Redesigning a minibinder against a WYL domain-containing protein

The target, a WYL domain-containing protein from Pseudomonadota: MNYAQEQRLRFIDCMLVYYGRIGRKEVCDFFAVSGPTATRDFRLYSEVAPDNLVMDRASKAWIKSARFKRVYQ

The starting binder, a 90-residue minibinder: MLKEIEGPVEDPKELLEEVLAILRENPNIIRAQIYPTKDGSAIIAFRDKNGNFWFIPRGISSAKKLKEEELQEKIREVAEEVIKELEKRQ

Computed backbone of the complex, before any changes:
Amino acid sequence: MNYAQEQRLRFIDCMLVYYGRIGRKEVCDFFAVSGPTATRDFRLYSEVAPDNLVMDRASKAWIKSARFKRVYQ
Amino acid sequence: MLKEIEGPVEDPKELLEEVLAILRENPNIIRAQIYPTKDGSAIIAFRDKNGNFWFIPRGISSAKKLKEEELQEKIREVAEEVIKELEKRQ
Repeated sequence: MNYAQEQRLRFIDCMLVYYGRIGRKEVCDFFAVSGPTATRDFRLYSEVAPDNLVMDRASKAWIKSARFKRVYQ
Repeated sequence: MLKEIEGPVEDPKELLEEVLAILRENPNIIRAQIYPTKDGSAIIAFRDKNGNFWFIPRGISSAKKLKEEELQEKIREVAEEVIKELEKRQ
């Protein structure tokens, strides 16, 4: 995993901590990356922390789960 | 780098003024995003040209007087002004 992808995963982690939700749009807008790139980021984050996310189907955003634990400090 | 920010701002105009001041003091910032929350606050995220980022939570005192939709629109307007300021750095 390169530095740029690590920063995007740290952003996902932080958005869940402080904002409580995150979707592809937030990653794409903040880092100026493609939709497929953001999709891979969420896939990897979910592999590292499968219990941290709950999908909100109406908004297609990930919501902080009750069992959330920080992945990055 | 970015230091503590304490206490809420009164309204979205004050939020804009604070963000613009931060941008002026930090020329390496290339991206700024503002995320309104349901509890009447906003999260400001900054990213610099080296790939670092910061989150700054800010309360907005007048937000409880607004519908959620009205607050989001005002925050969107603030975000648009921030984008214009960042574009001047291009």

The binder lays three strands against a largely helical site, where the target presents aromatic Y3, F11, Y18, Y19, F30 and F31, along with C14, M15 and the polar R10 and D29. All structures and outcomes here come from computation, with nothing measured in a laboratory. Each round edits the incumbent, the best binder so far, and is compared with it.

Problem 1. On the binder's first strand, Q33 rests on target F30, and on its third, F55 covers target F11, C14, M15 and Y18. What do Q33K and F55W do?

Solution. The pair is predicted to be harmful, and no reliable binding arrangement emerges. Tryptophan may crowd the patch, or lysine may suit F30 poorly.

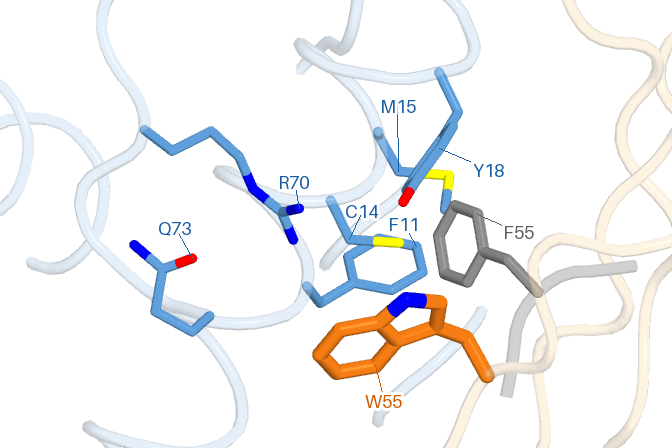
F55W near target F11, C14, M15 and Y18, with the old side chain gray, the new one orange and target residues blue. Throughout, dashed lines are the polar contacts of just the one model drawn; some don't hold up in repeat predictions, and the text doesn't count them.

Problem 2. Binder F53, also on the third strand, lies against target R10, F11, C14 and F30. How does F53W fare with its neighbor changed by F55M?

Solution. Predicted affinity falls sharply, and the binder cannot be placed with confidence. Both replacements are hydrophobic, which suggests that shape matters too.

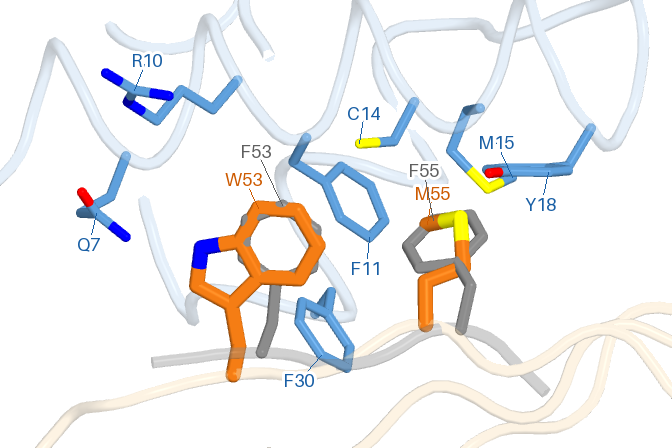
F53W and F55M beside target R10, F11, C14, M15 and Y18.

Problem 3. On the binder's second strand, I43 touches target Y19, while R47 lies on target F30 and F31 and hydrogen-bonds to the F30 backbone. What follows from I43L and R47K?

Solution. They are expected to hurt. K47 keeps the packing without the hydrogen bond, and L43 shifts to target Y18, which binder F55 no longer reaches. Either loss could contribute.

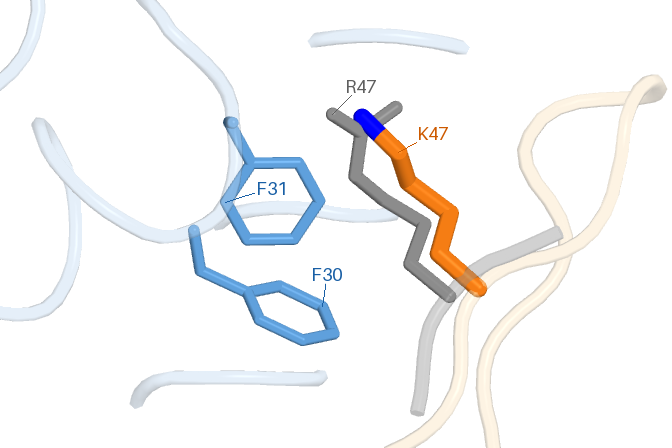
R47K beside target F30 and F31.

Problem 4. Suppose R47K, at that same backbone contact, comes with F55N, at the target's F11 and M15 patch. What happens?

Solution. The combination is predicted to be very harmful, with no trustworthy model of the complex. Small, polar asparagine is probably a poor cover for a greasy surface, though its effect is not isolated.

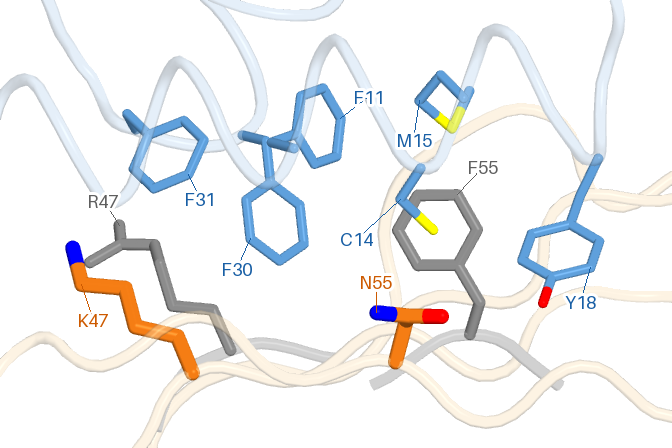
F55N and R47K with target F11, C14, M15, F30 and F31.

Problem 5. Binder P36 hydrogen-bonds through its backbone to target Y19, which binder T37 also touches. What if P36W and T37V join F55K on the hydrophobic patch?

Solution. Predicted affinity drops steeply and the docking becomes uncertain. Burying a lysine charge could be costly, as could exchanging rigid proline for bulky tryptophan.

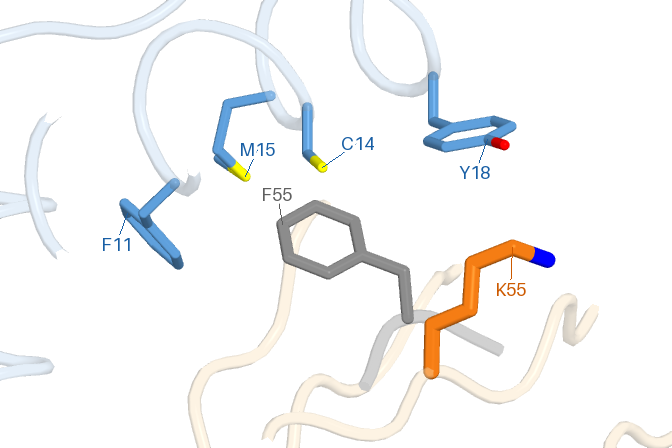
F55K, laid onto the incumbent's pose, near target F11, C14, M15 and Y18.

Problem 6. Binder N52, on the third strand, hydrogen-bonds to target Y3. What does N52R do alone?

Solution. It is expected to hurt badly, leaving no dependable pose. Arginine can also form hydrogen bonds, but is probably too long to reproduce this one, and it adds a charge.

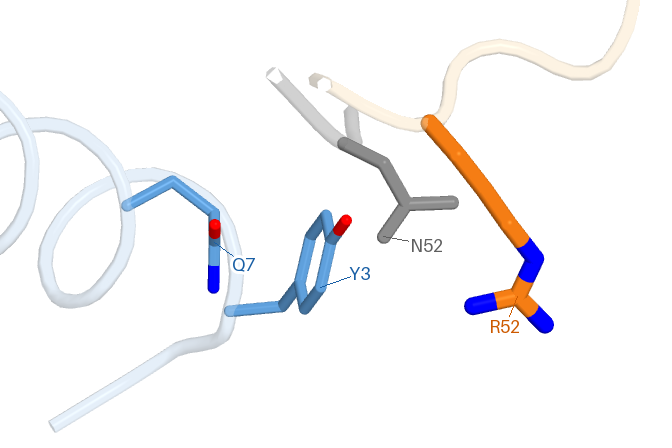
N52R beside target Y3 and Q7.

Problem 7. Binder A45, on the second strand, sets its methyl group against target F30. What is the effect of A45K?

Solution. This edit is predicted to be severely harmful, and the modelled complex is unconvincing. A long, charged side chain likely has neither room nor water here.

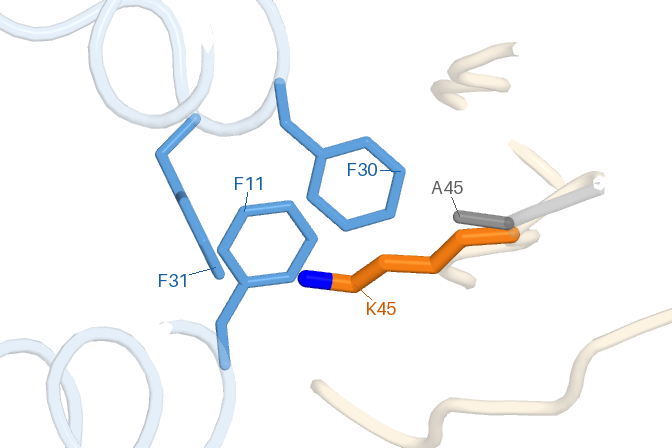
A45K, placed on the incumbent's pose, with target F11, F30 and F31.

Problem 8. R47E reverses the charge of the binder residue that meets target F30 and F31. How does it fare?

Solution. Predicted affinity falls a long way, with no clear placement. Glutamate cannot donate a hydrogen bond to a backbone carbonyl, which is arginine's likely role.

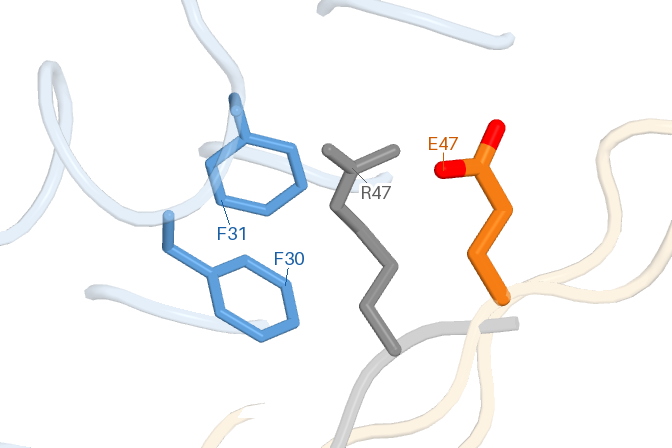
R47E next to target F30 and F31.

Problem 9. What about R47K by itself, keeping a positive charge at the target's F30 backbone?

Solution. It is expected to hurt, though less than glutamate. K47 retains the hydrogen bond and the packing on target F30 and F31, so the contacts do not explain the loss. Arginine's flat guanidinium group may simply fit better.

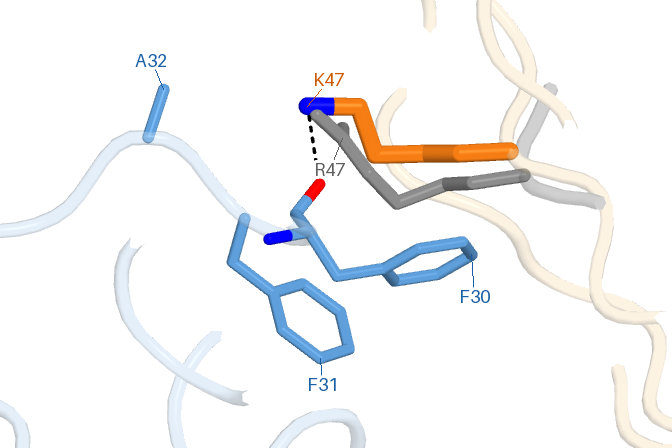
R47K with target F30, F31 and A32.

Problem 10. Binder A45 touches target F30, and binder G51, on the third strand, only grazes target Y3 and Q7. What do A45V and G51A do together?

Solution. They are predicted to be harmless, with no real gain. V45 reaches target F11 as well as F30, and A51 settles on target Q7. Position 45 apparently tolerates a small hydrophobic residue, but the incumbent stays.

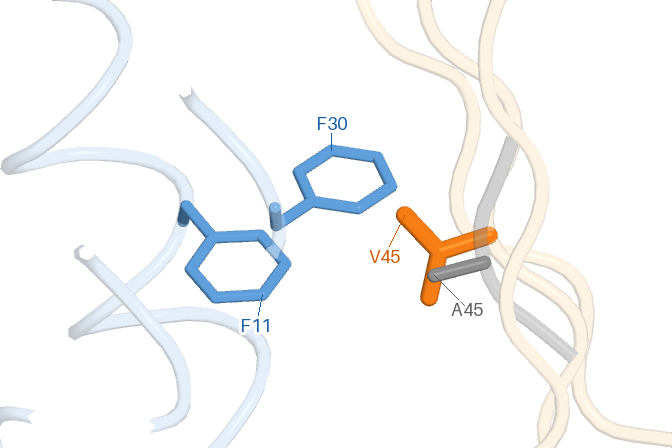
A45V beside target F11 and F30.

Problem 11. Binder R31, on the first strand, hydrogen-bonds to the backbone of target D29 and leans on target F30. What happens with R31F plus F53E, which changes the ring against target F11 and C14?

Solution. Predicted affinity plunges, and no credible pose remains. The phenylalanine side chain cannot hydrogen-bond, and glutamate brings charge to a mostly nonpolar spot, so either could be responsible.

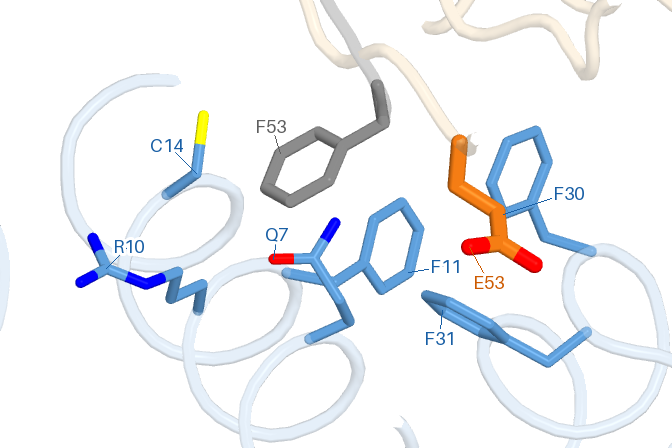
F53E among target R10, F11, C14 and F30.

Problem 12. Binder T37 touches target Y19, second-strand F46 only brushes target F30, and F55 covers the target's M15 patch. What comes of T37S, F46D and F55Y?

Solution. The set is expected to hurt greatly, and the binder's position is unresolved. Aspartate may destabilize the strand, or tyrosine's hydroxyl may sit badly on the patch.

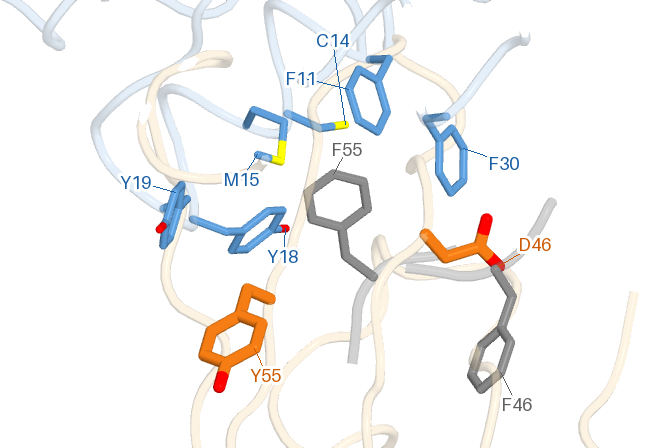
F55Y and F46D, overlaid on the incumbent's pose, with target F11, M15, Y18 and F30.

Problem 13. Binder I29 is a loop residue with no lasting target contact, first-strand Y35 rests on target M15 and Y19, and F55 spans target F11, C14, M15 and Y18. What do I29L, Y35F and F55I do?

Solution. They are predicted to be helpful, and all three enter the new incumbent. F35 now also reaches target F11 and E26, I55 sits on target F11 and C14, and binder Q33 gains a hydrogen bond to the target's F30 backbone. L29 still makes no steady contact. Shedding a hydroxyl and some bulk may let the strands seat better, but the credit cannot be divided.

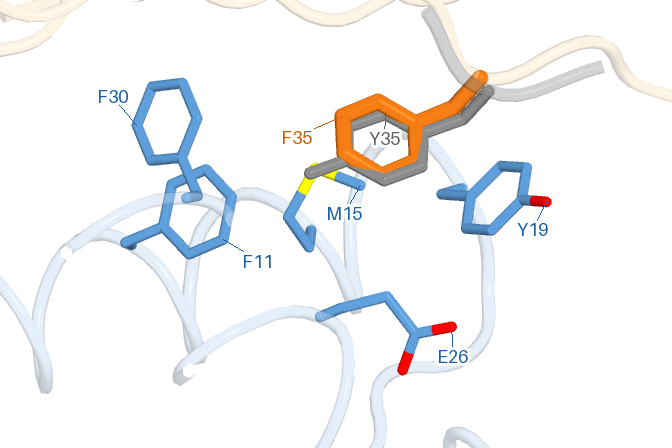
Y35F with target F11, M15, Y19 and E26.

Problem 14. Binder P36 now just skims target Y19, I43 touches target Y18 and Y19, and F53 keeps its place by target F11 and F30. How do P36A, I43L and F53W fare?

Solution. Predicted affinity falls heavily, without a reliable pose. Tryptophan at 53 may be too large, as in round 2, though again it has company.

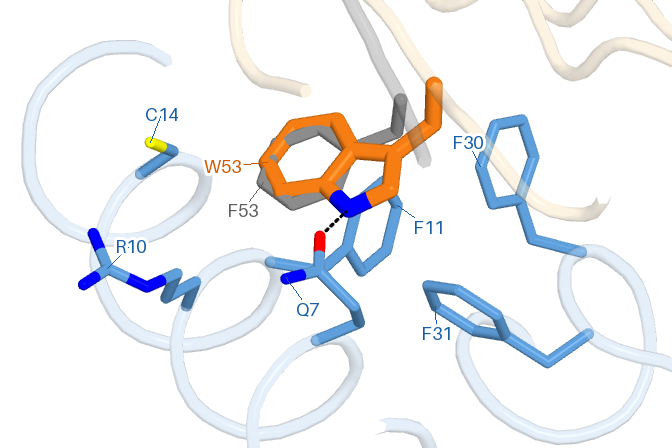
F53W near target R10, F11, C14 and F30.

Problem 15. Binder F46 hardly meets target F30, F53 lies against it, and third-strand P57 touches target Y18. What about F46W, F53T and P57F?

Solution. The trio is predicted to be highly harmful, and the complex cannot be modelled confidently. Threonine probably leaves much of the F53 site empty, although the added aromatic bulk could also interfere.

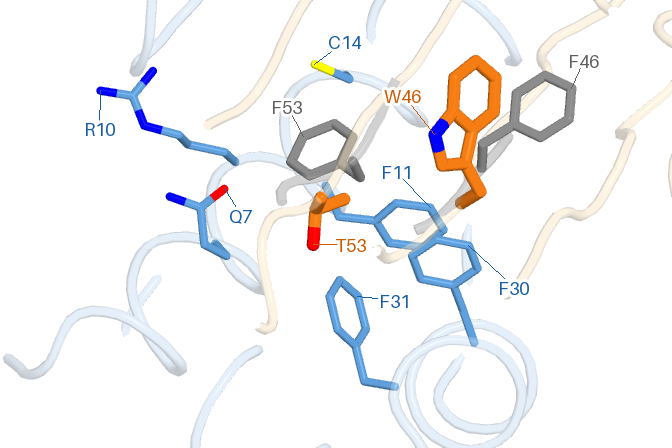
F53T and F46W beside target R10, F11, C14 and F30.

Problem 16. Binder R31 bonds to the target's D29 backbone and touches F30, while binder G51 is at the fringe of target Q7 and F31. What do R31K and G51A do?

Solution. They are expected to help, and both are kept. K31 preserves arginine's contacts, while A51 nestles against target A4, Q7 and F31 and makes a backbone hydrogen bond to Q7. The methyl group plausibly fills a small gap, but G51A is never tested alone and brought no gain alongside A45V.

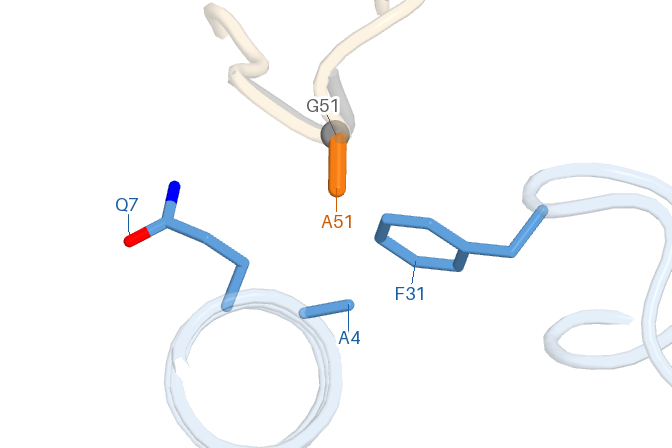
G51A with target A4, Q7 and F31.

Problem 17. What does P57I do to the binder, where proline meets target Y18?

Solution. Predicted affinity rises, and the edit is carried forward. I57 still touches Y18, and binder I55 gives up a contact it had by now made with target M15, so the contacts alone do not account for the gain. Isoleucine may suit the strand better or cover the ring more closely.

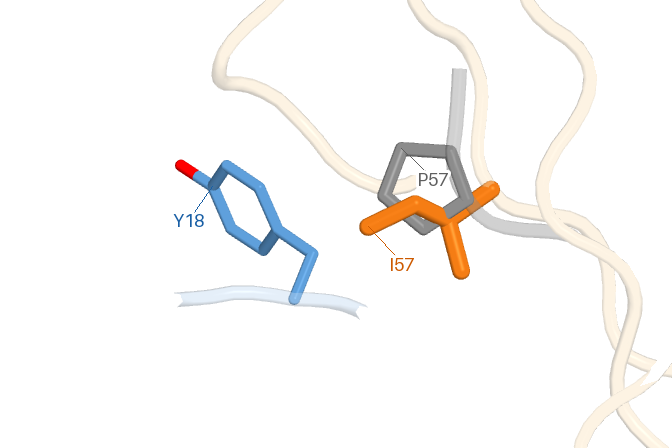
P57I beside target Y18.

Problem 18. Binder Q33 lies on target F30 and hydrogen-bonds to its backbone. What is the effect of Q33F?

Solution. It is predicted to be harmful. F33 touches target D29 and F30 but loses the hydrogen bond, which the extra packing apparently does not repay.

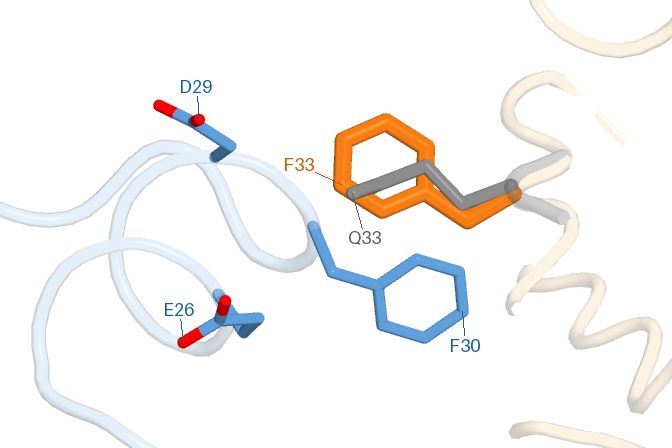
Q33F near target E26, D29 and F30.

Problem 19. Binder T37 rests on target Y19. What does T37A do?

Solution. It is predicted to be harmless, leaving the incumbent in place. A37 scarcely reaches Y19, while binder I43 picks up target M15, perhaps compensating.

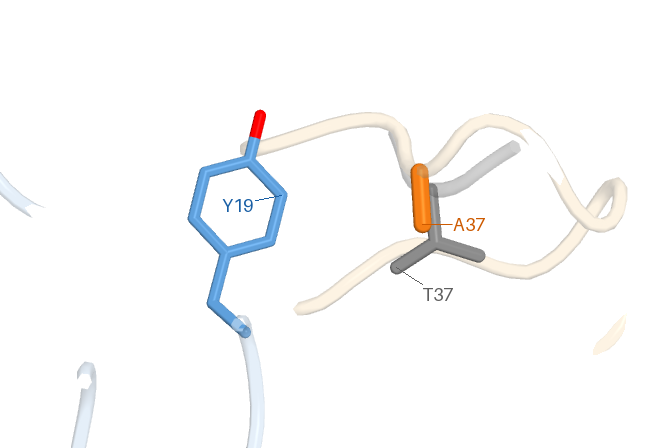
T37A beside target Y19.

The best design is that of round 17, carrying I29L, R31K, Y35F, G51A, F55I and P57I. It is predicted to bind far better than the start, with a confidently modelled interface.

Its sequence: MLKEIEGPVEDPKELLEEVLAILRENPNLIKAQIFPTKDGSAIIAFRDKNANFWIIIRGISSAKKLKEEELQEKIREVAEEVIKELEKRQ

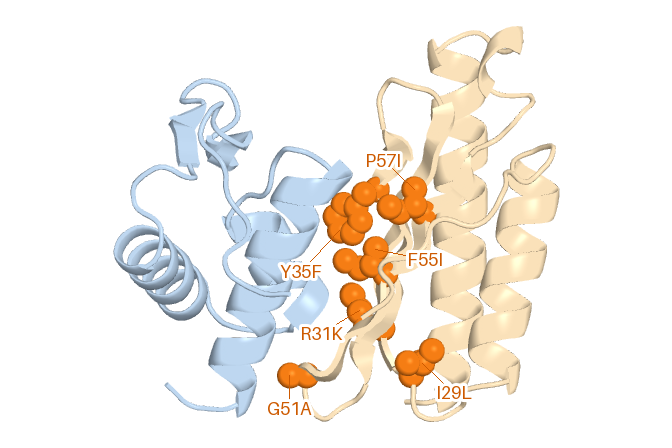
The whole final complex, with the target pale blue, the binder pale orange and side chains that differ from the start as orange spheres.

The predictions favor a hydrophobic center: binder F53 against target R10, F11, C14 and F30, F35 against target F11, M15, Y19 and E26, I55 on target C14, and I43 and I57 by target Y18. Small nonpolar residues suit binder position 45, on target F30, and position 51, by target Q7. Position 37 accepts threonine or alanine.

Around that center, they favor hydrogen bonds from binder K31 to the target's D29 backbone, from Q33 and R47 to its F30 backbone, and from N52 to target Y3. They disfavor lysine at 45, arginine at 52, phenylalanine at 33, and lysine or glutamate at 47. Replacing F53, or putting polar or larger residues at 55, also looks risky, although those edits were only tried in combinations.